Q: The target is a ferritin-like domain-containing protein from Myxococcia: MPSTAADLPAEPSFELFTPAGYARLLASPRGRAFHLSWMAHAEEADEGVFDRLLARVDVPELNRMVAIHANDEKRHADLLRQCVARGGVAPEPVPEDLHYIEQIRRLSGGSDLEAIFANGRWSIMQIFAMLQVVEERGVRQFPMVAAALGRVDPESAEVVAAIIRDEQRHVGYARAISRRYAPDPASLEQVLGLCREVEARAFAENERAYLRFAEEHDLLVCP

The starting minibinder is: MGPLSEIEYLYVYGHLEVQAELGSGPKEELRKKAEELLESARKHAPEDKEIIEDLEDLIKELS

Structure prediction before any mutation:
């Protein structure tokens, strides 16, 4: 379960990726610019983590659906960058230790998604199980972001709301594909459990690093 | 609804399943869409028993 004491919080602390945290972050013009830029970075595949997953799908029709998904991610990133530009505030560059997708890759096996699963090749079930879990995070978080934006930047809130609808489609097809290609329900449940554990660790680690960065760079409205 | 491929049926089904789970949209509208997809699958992909059963279960849940 936990690998170190640092992976399990001992007691409650301020959690940035919550309604209260998003309210403080997005009310700040600099915080808003940074977060929208961070979301754009996260939407776009980074250093080929998702590109490597896409390259390993060898079912032609599935490759077409994955390409549509990848195009959606790119379009979302472009829309979010347009939101940043409209705000007129140049965001801080996103540092490497806030690259959420890279943290998932690192925790999945240290260097490469193949390292977690026996023969060094992710099956279609495993690829789409991880994709499902990552997309589920967005479906969970983005409504809170949209709500906080609605008070200060309604046009950007509408963009995030549209992204949420696409994320629901992405969760849906990833779930259906992982289930269709599972050798049995127990194998899928085991893989999903591992994917959820890895994602949860990456998300928590990212949130802590993000909070430190936000405080260091004055990205939060004072309480 | 016209013919869809195996993967396209899964794509549409998965979206409806998630919307139903999250309560995203009117239940009656989701059920109607699931019924349209089931009718298409029965006509154009009758051999795919799994998707047909999944859709029947989803429609029951939405009823």
């Amino acid at each position: 379960m936990p690998s170190t004491a640092a992976d399990l919080p001992a007691e409650p602390s301020f959690e940035l990726f919550t309604p209260a945290g998003y309210a403080r972050l997005l009310a700040s013009p600099r915080g808003r610019a940074f977060h929208l830029s961070w979301m754009a970075h996260a939407e776009e595949a980074d250093e080929g983590v998702f590109d490597r997953l896409l390259a390993r799908v060898d079912v032609p029709e599935l490759n077409r659906m994955v390409a549509i998904h990848a195009n959606d991610e790119k379009r979302h990133a472009d829309l979010l960058r347009q939101c940043v530009a409209r705000g007129g505030v140049a965001p801080e560059p996103v540092p490497e230790d806030l690259h959420y997708i890279e943290q998932i890759r690192r925790l999945s096996g240290g260097s490469d998604l193949e390292a977690i699963f026996a023969n060094g090749r992710w099956s279609i079930m495993q690829i789409f199980a991880m994709l499902q879990v990552v997309e589920e995070r967005g479906v969970r978080q983005f409504p809170m972001v949209a709500a906080a934006l609605g008070r200060v930047d309604p046009e950007s809130a509408e963009v995030v709301a549209a992204i949420i609808r696409d994320e629901q489609r992405h969760v849906g097809y990833a779930r259906a594909i992982s289930r269709r290609y599972a050798p049995d329900p127990a194998s899928l449940e085991q893989v999903l459990g591992l994917c959820r554990e890895v994602e949860a660790r990456a998300f928590a680690e990212n949130e802590r690093a993000y909070l430190r960065f936000a405080e260091e760079h004055d990205l939060l409205v004072c309480p | 609804m016209g013919p869809l491929s195996e993967i396209e049926y899964l794509y549409v089904y998965g979206h409806l399943e998630v919307q139903a789970e999250l309560g995203s949209g009117p239940k009656e509208e989701l059920r109607k869409k699931a019924e349209e997809l089931l009718e298409s699958a029965r006509k154009h992909a009758p051999e795919d028993k799994e998707i047909i059963e999944d859709l029947e279960d989803l429609i029951k849940e939405l009823s």

A: All structures and binding changes discussed here are computed predictions, not laboratory observations.

Q: What happens when the binder takes valine 18 to serine and isoleucine 51 to tyrosine?

A: Predicted affinity falls sharply. In the parent, Val18 rests against the target's Gln168, Val171 and Gly172, while Ile51 grazes its Arg180. The candidate cannot be placed reliably, so lost nonpolar packing is only a possible cause.

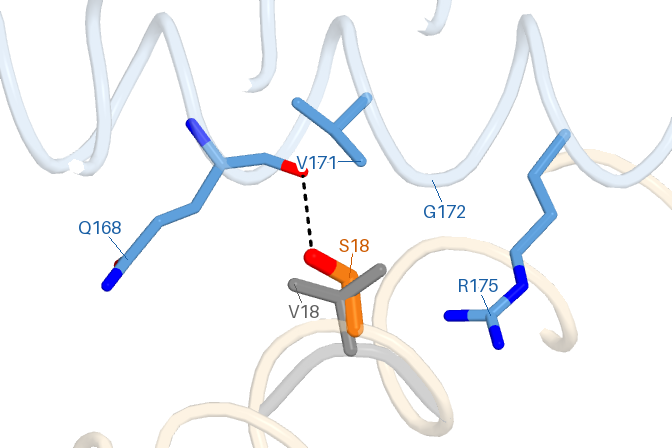
Valine 18 to serine, with the old side chain gray, the new one orange, and target Gln168, Val171, Gly172 and Arg175 blue. Dashes in these pictures mark polar contacts in a single prediction; the text counts only contacts that most of the models share.

Q: And glutamine 19 to arginine with glutamate 50 to phenylalanine?

A: It ranks far worse, with no dependable binding geometry. Gln19 only brushes target Gln168, but Glu50 forms a salt bridge with target Arg180. Removing an acid while adding a base may suit this arginine-rich surface poorly.

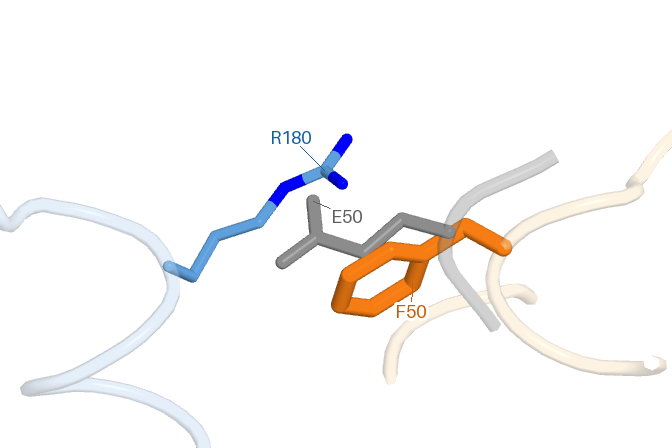
Glutamate 50 to phenylalanine, beside target Arg180.

Q: What about glutamine 19 to serine and aspartate 48 to tryptophan?

A: Computed binding goes down steeply. Position 19 stays marginal, while tryptophan gives up Asp48's salt bridge to target Arg180 and finds no lasting partner. The binder also loses contacts with target Glu61 and Ile177.

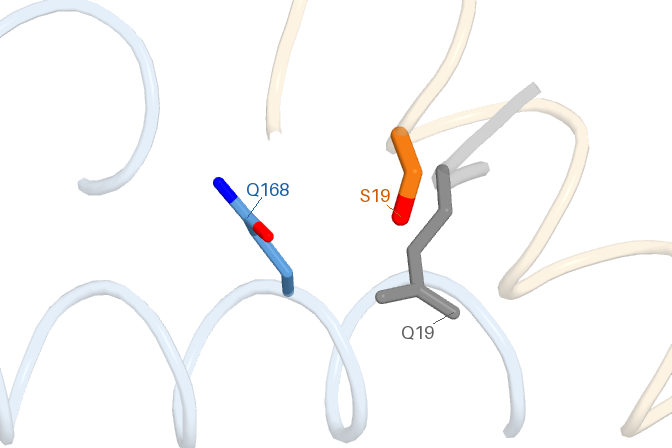
Glutamine 19 to serine, near target Gln168.

Q: Serine 5 to histidine, with tyrosine 11 to phenylalanine?

A: That scores far below the parent. His5 lies against target Glu61 without serine's hydrogen bond, and Phe11 keeps target Met65 and Tyr173 but loses Arg169. Either missing hydroxyl could matter.

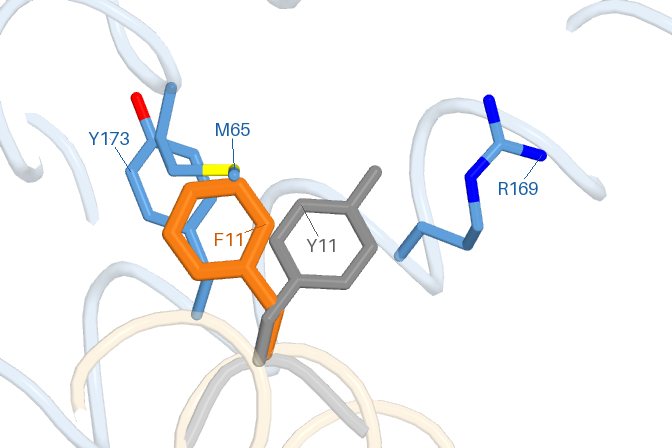
Tyrosine 11 to phenylalanine, with target Met65, Arg169 and Tyr173.

Q: How do serine 5 to proline and glutamate 50 to aspartate fare?

A: Predicted affinity falls a long way. Proline cannot donate serine's hydrogen bond to target Glu61, and the shorter Asp50 hardly reaches target Arg180, losing the salt bridge.

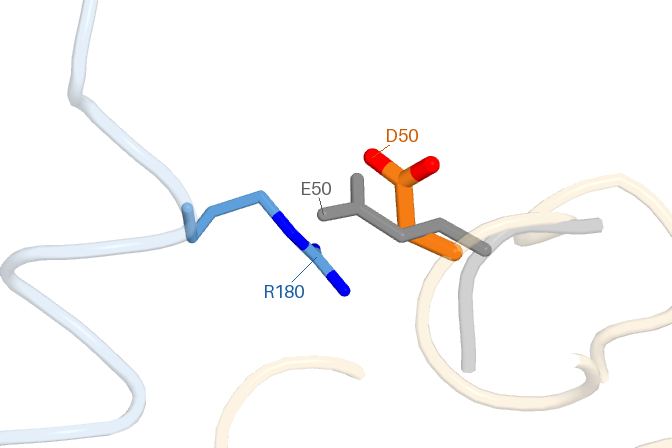
Glutamate 50 to aspartate, beside target Arg180.

Q: Glutamate 8 to isoleucine, with glutamate 50 to alanine?

A: This candidate ranks much worse. The mutations remove an acid near target Glu61 and another paired with target Arg180, but the modelled complex is too uncertain to show what replaces them.

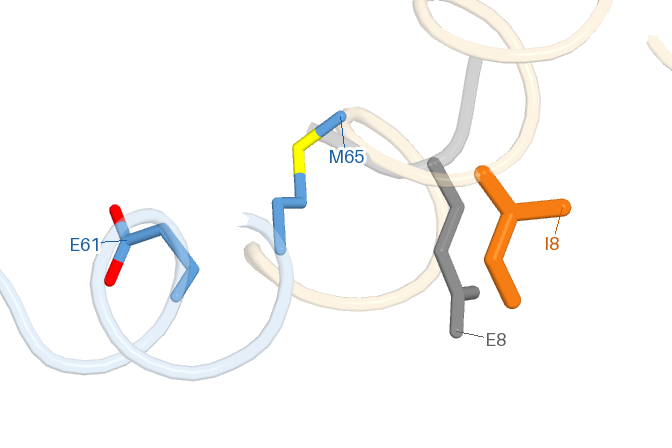
Glutamate 8 to isoleucine, near target Glu61 and Met65.

Q: What of glutamate 8 to histidine and tyrosine 11 to methionine?

A: Computed binding goes down heavily. His8 removes the like-charge pairing with target Glu61, while Met11 retains target Met65 and Tyr173 but not Arg169. These contacts alone do not explain so large a drop.

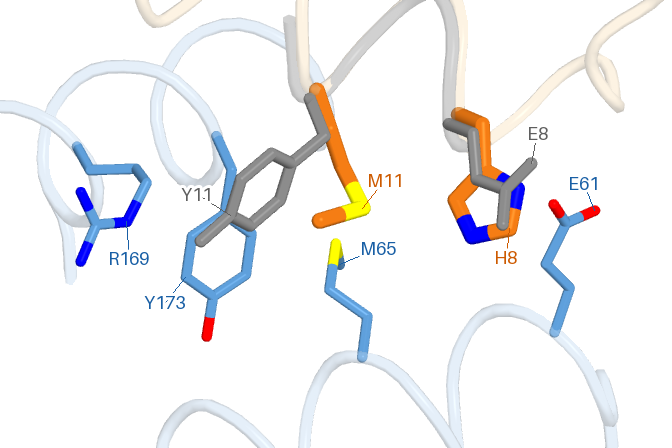
Tyrosine 11 to methionine and glutamate 8 to histidine, with target Glu61, Met65, Arg169 and Tyr173.

Q: And glutamate 8 to lysine with glutamate 50 to leucine?

A: It scores far below the parent. Lys8 forms no salt bridge with target Glu61, and Leu50 meets target Arg180 without pairing charges. Despite new contacts elsewhere, binder Ser5 loses its hydrogen bond, and binder Ile7 and Leu10 leave target Ile177, suggesting a shifted helix.

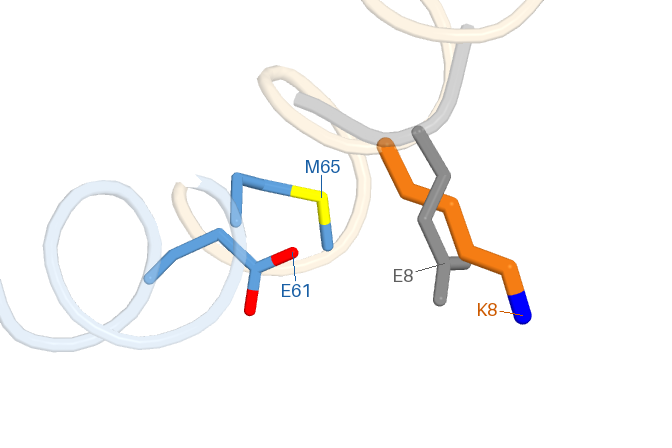
Glutamate 8 to lysine, near target Glu61 and Met65.

Q: Isoleucine 7 to tyrosine, with aspartate 48 to glycine?

A: Predicted affinity falls greatly, and no trustworthy pose emerges. The parent's Ile7 nestles among target Glu61, Leu62, Met65 and Ile177, where tyrosine may be too bulky. Glycine also cannot form a salt bridge with target Arg180.

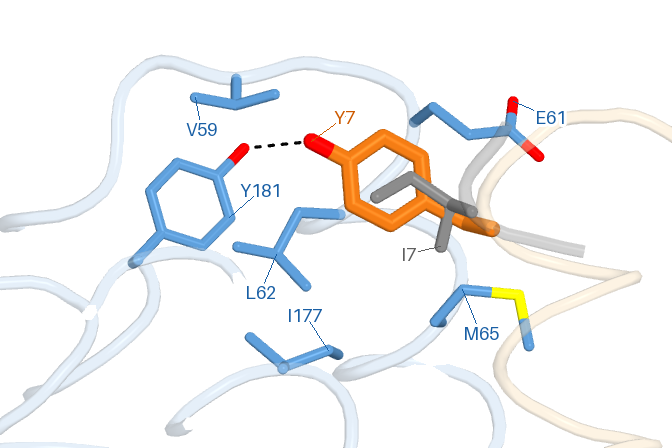
Isoleucine 7 to tyrosine, among target Glu61, Leu62, Met65 and Ile177.

Q: How about glutamate 8 to arginine and leucine 10 to valine?

A: The pair ranks far worse. Arg8 moves clear of target Glu61 without finding a steady partner. Leu10 spans target Ala176, Ile177 and Arg180, whereas valine reaches only Ala176 and may be too short.

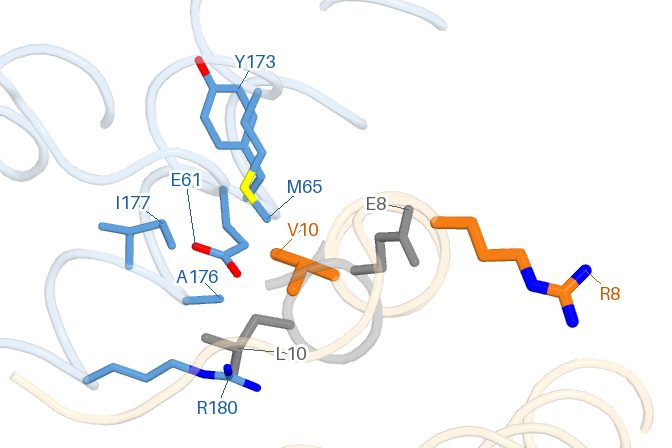
Leucine 10 to valine and glutamate 8 to arginine, with target Glu61, Ala176, Ile177 and Arg180.

Q: Glutamate 8 to glutamine, with glutamate 50 to glutamine?

A: Predicted affinity rises, and this candidate becomes the parent. Gln8 keeps glutamate's shape without its charge, plausibly easing repulsion from target Glu61. Gln50 gives up the salt bridge and only skims target Arg180, while binder Glu6 now packs against that arginine. Neither mutation can be credited alone.

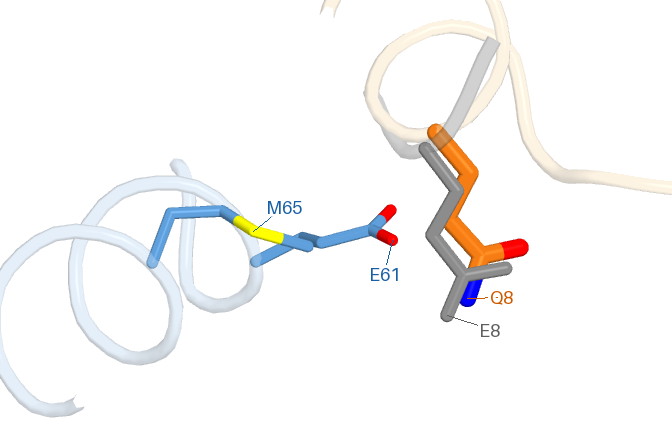
Glutamate 8 to glutamine, near target Glu61 and Met65.

Q: What do leucine 10 to methionine and serine 24 to alanine do?

A: Computed binding goes down sharply from the new parent. Met10 adds target Ala176 to leucine's contacts, and other contacts appear elsewhere, but Ala24 loses the hydrogen bond to target Gln168. That loss, or methionine's flexibility, may outweigh the gains.

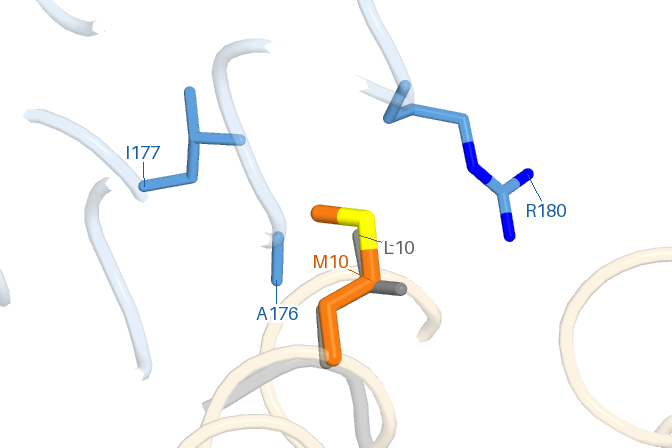
Leucine 10 to methionine, against target Ala176, Ile177 and Arg180.

Q: And tyrosine 11 to methionine with glutamine 50 to histidine?

A: It scores far below the parent, whose Tyr11 both touches and hydrogen-bonds to target Arg169. Methionine does neither. His50 leans on target Arg180, but binder Glu6, Leu10 and Ser24 each lose an interaction, so the damage may be spread out.

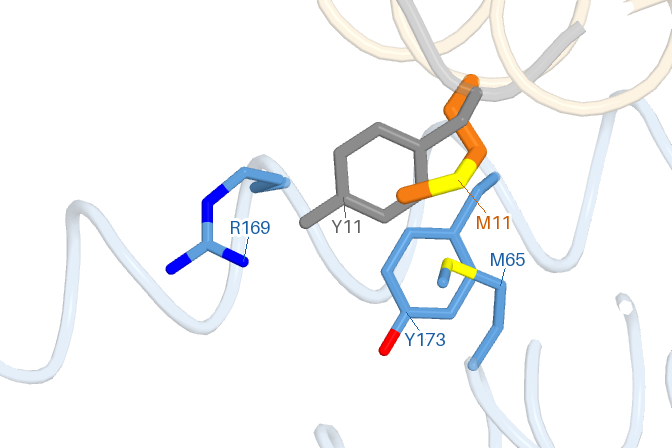
Tyrosine 11 to methionine, with target Met65, Arg169 and Tyr173.

Q: Tyrosine 11 to glutamate, with glutamate 17 to aspartate?

A: This ranks better, and both mutations join the parent. Glu11 keeps target Met65 and Tyr173 but loses Arg169. Asp17 drops the salt bridge to target Arg179, which binder Asp54 takes up. The contacts do not clearly explain the gain, though extra negative charge near the target's arginines may help.

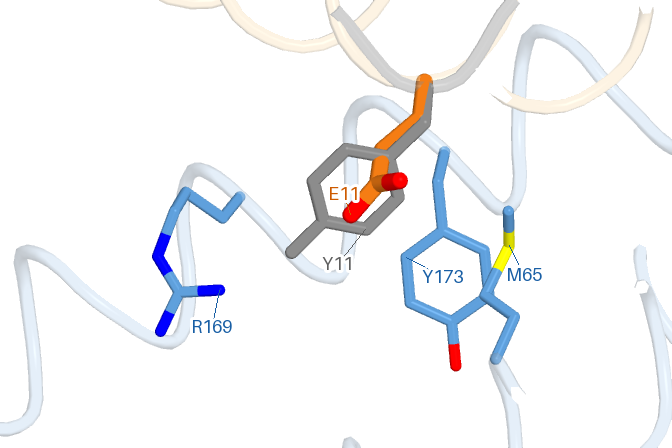
Tyrosine 11 to glutamate, with target Met65, Arg169 and Tyr173.

Q: What about glutamate 11 to alanine and leucine 22 to valine?

A: Predicted affinity is about level, so the parent stays. Ala11 only grazes target Met65 and Tyr173, and Val22 trades packing against target Gln168 for light contact with it and Val139. Neither larger side chain appears essential here.

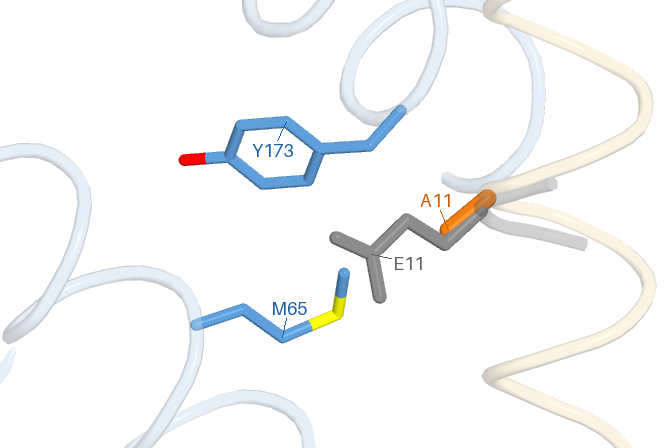
Glutamate 11 to alanine, near target Met65 and Tyr173.

Q: Which design ranks best overall?

A: The one carrying glutamate 8 to glutamine, tyrosine 11 to glutamate, glutamate 17 to aspartate and glutamate 50 to glutamine. It scores above the start, with a confidently predicted interface in which Gln50 hydrogen-bonds to target Arg180.

Its sequence is: MGPLSEIQYLEVYGHLDVQAELGSGPKEELRKKAEELLESARKHAPEDKQIIEDLEDLIKELS

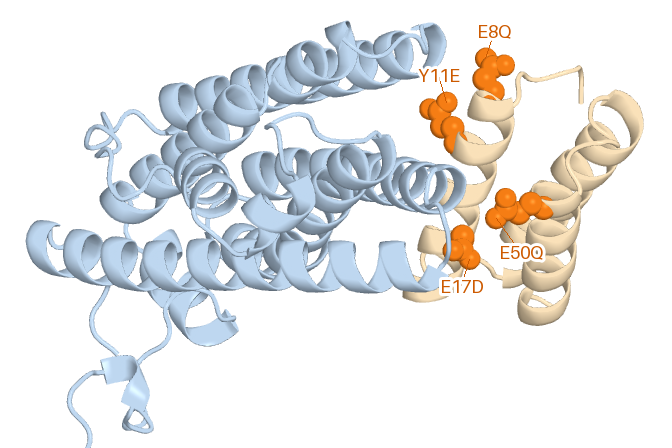
The final complex, with the target pale blue, the binder pale orange and side chains that differ from the start as orange spheres.

Q: What does this target want from a binder?

A: The predictions favor a helix with aliphatic side chains: Ile7 against target Leu62, Met65 and Ile177, Leu10 against target Ile177 and Arg180, and Val18 against target Gln168 and Val171. Binder acids meet the target's arginines, with Glu6 and Asp48 at Arg180, Glu21 at Arg175 and Asp54 at Arg179. Binder Ser5 and Ser24 hydrogen-bond to target Glu61 and Gln168, respectively.

They also favor glutamines together at binder positions 8 and 50, while position 11 needs no aromatic ring when Asp17 is present. They lean against enlarging Ile7, shrinking Leu10 or Val18, adding positive charge, or removing Asp48 or those serines. Because every mutation comes paired with another, each single-position preference remains an inference.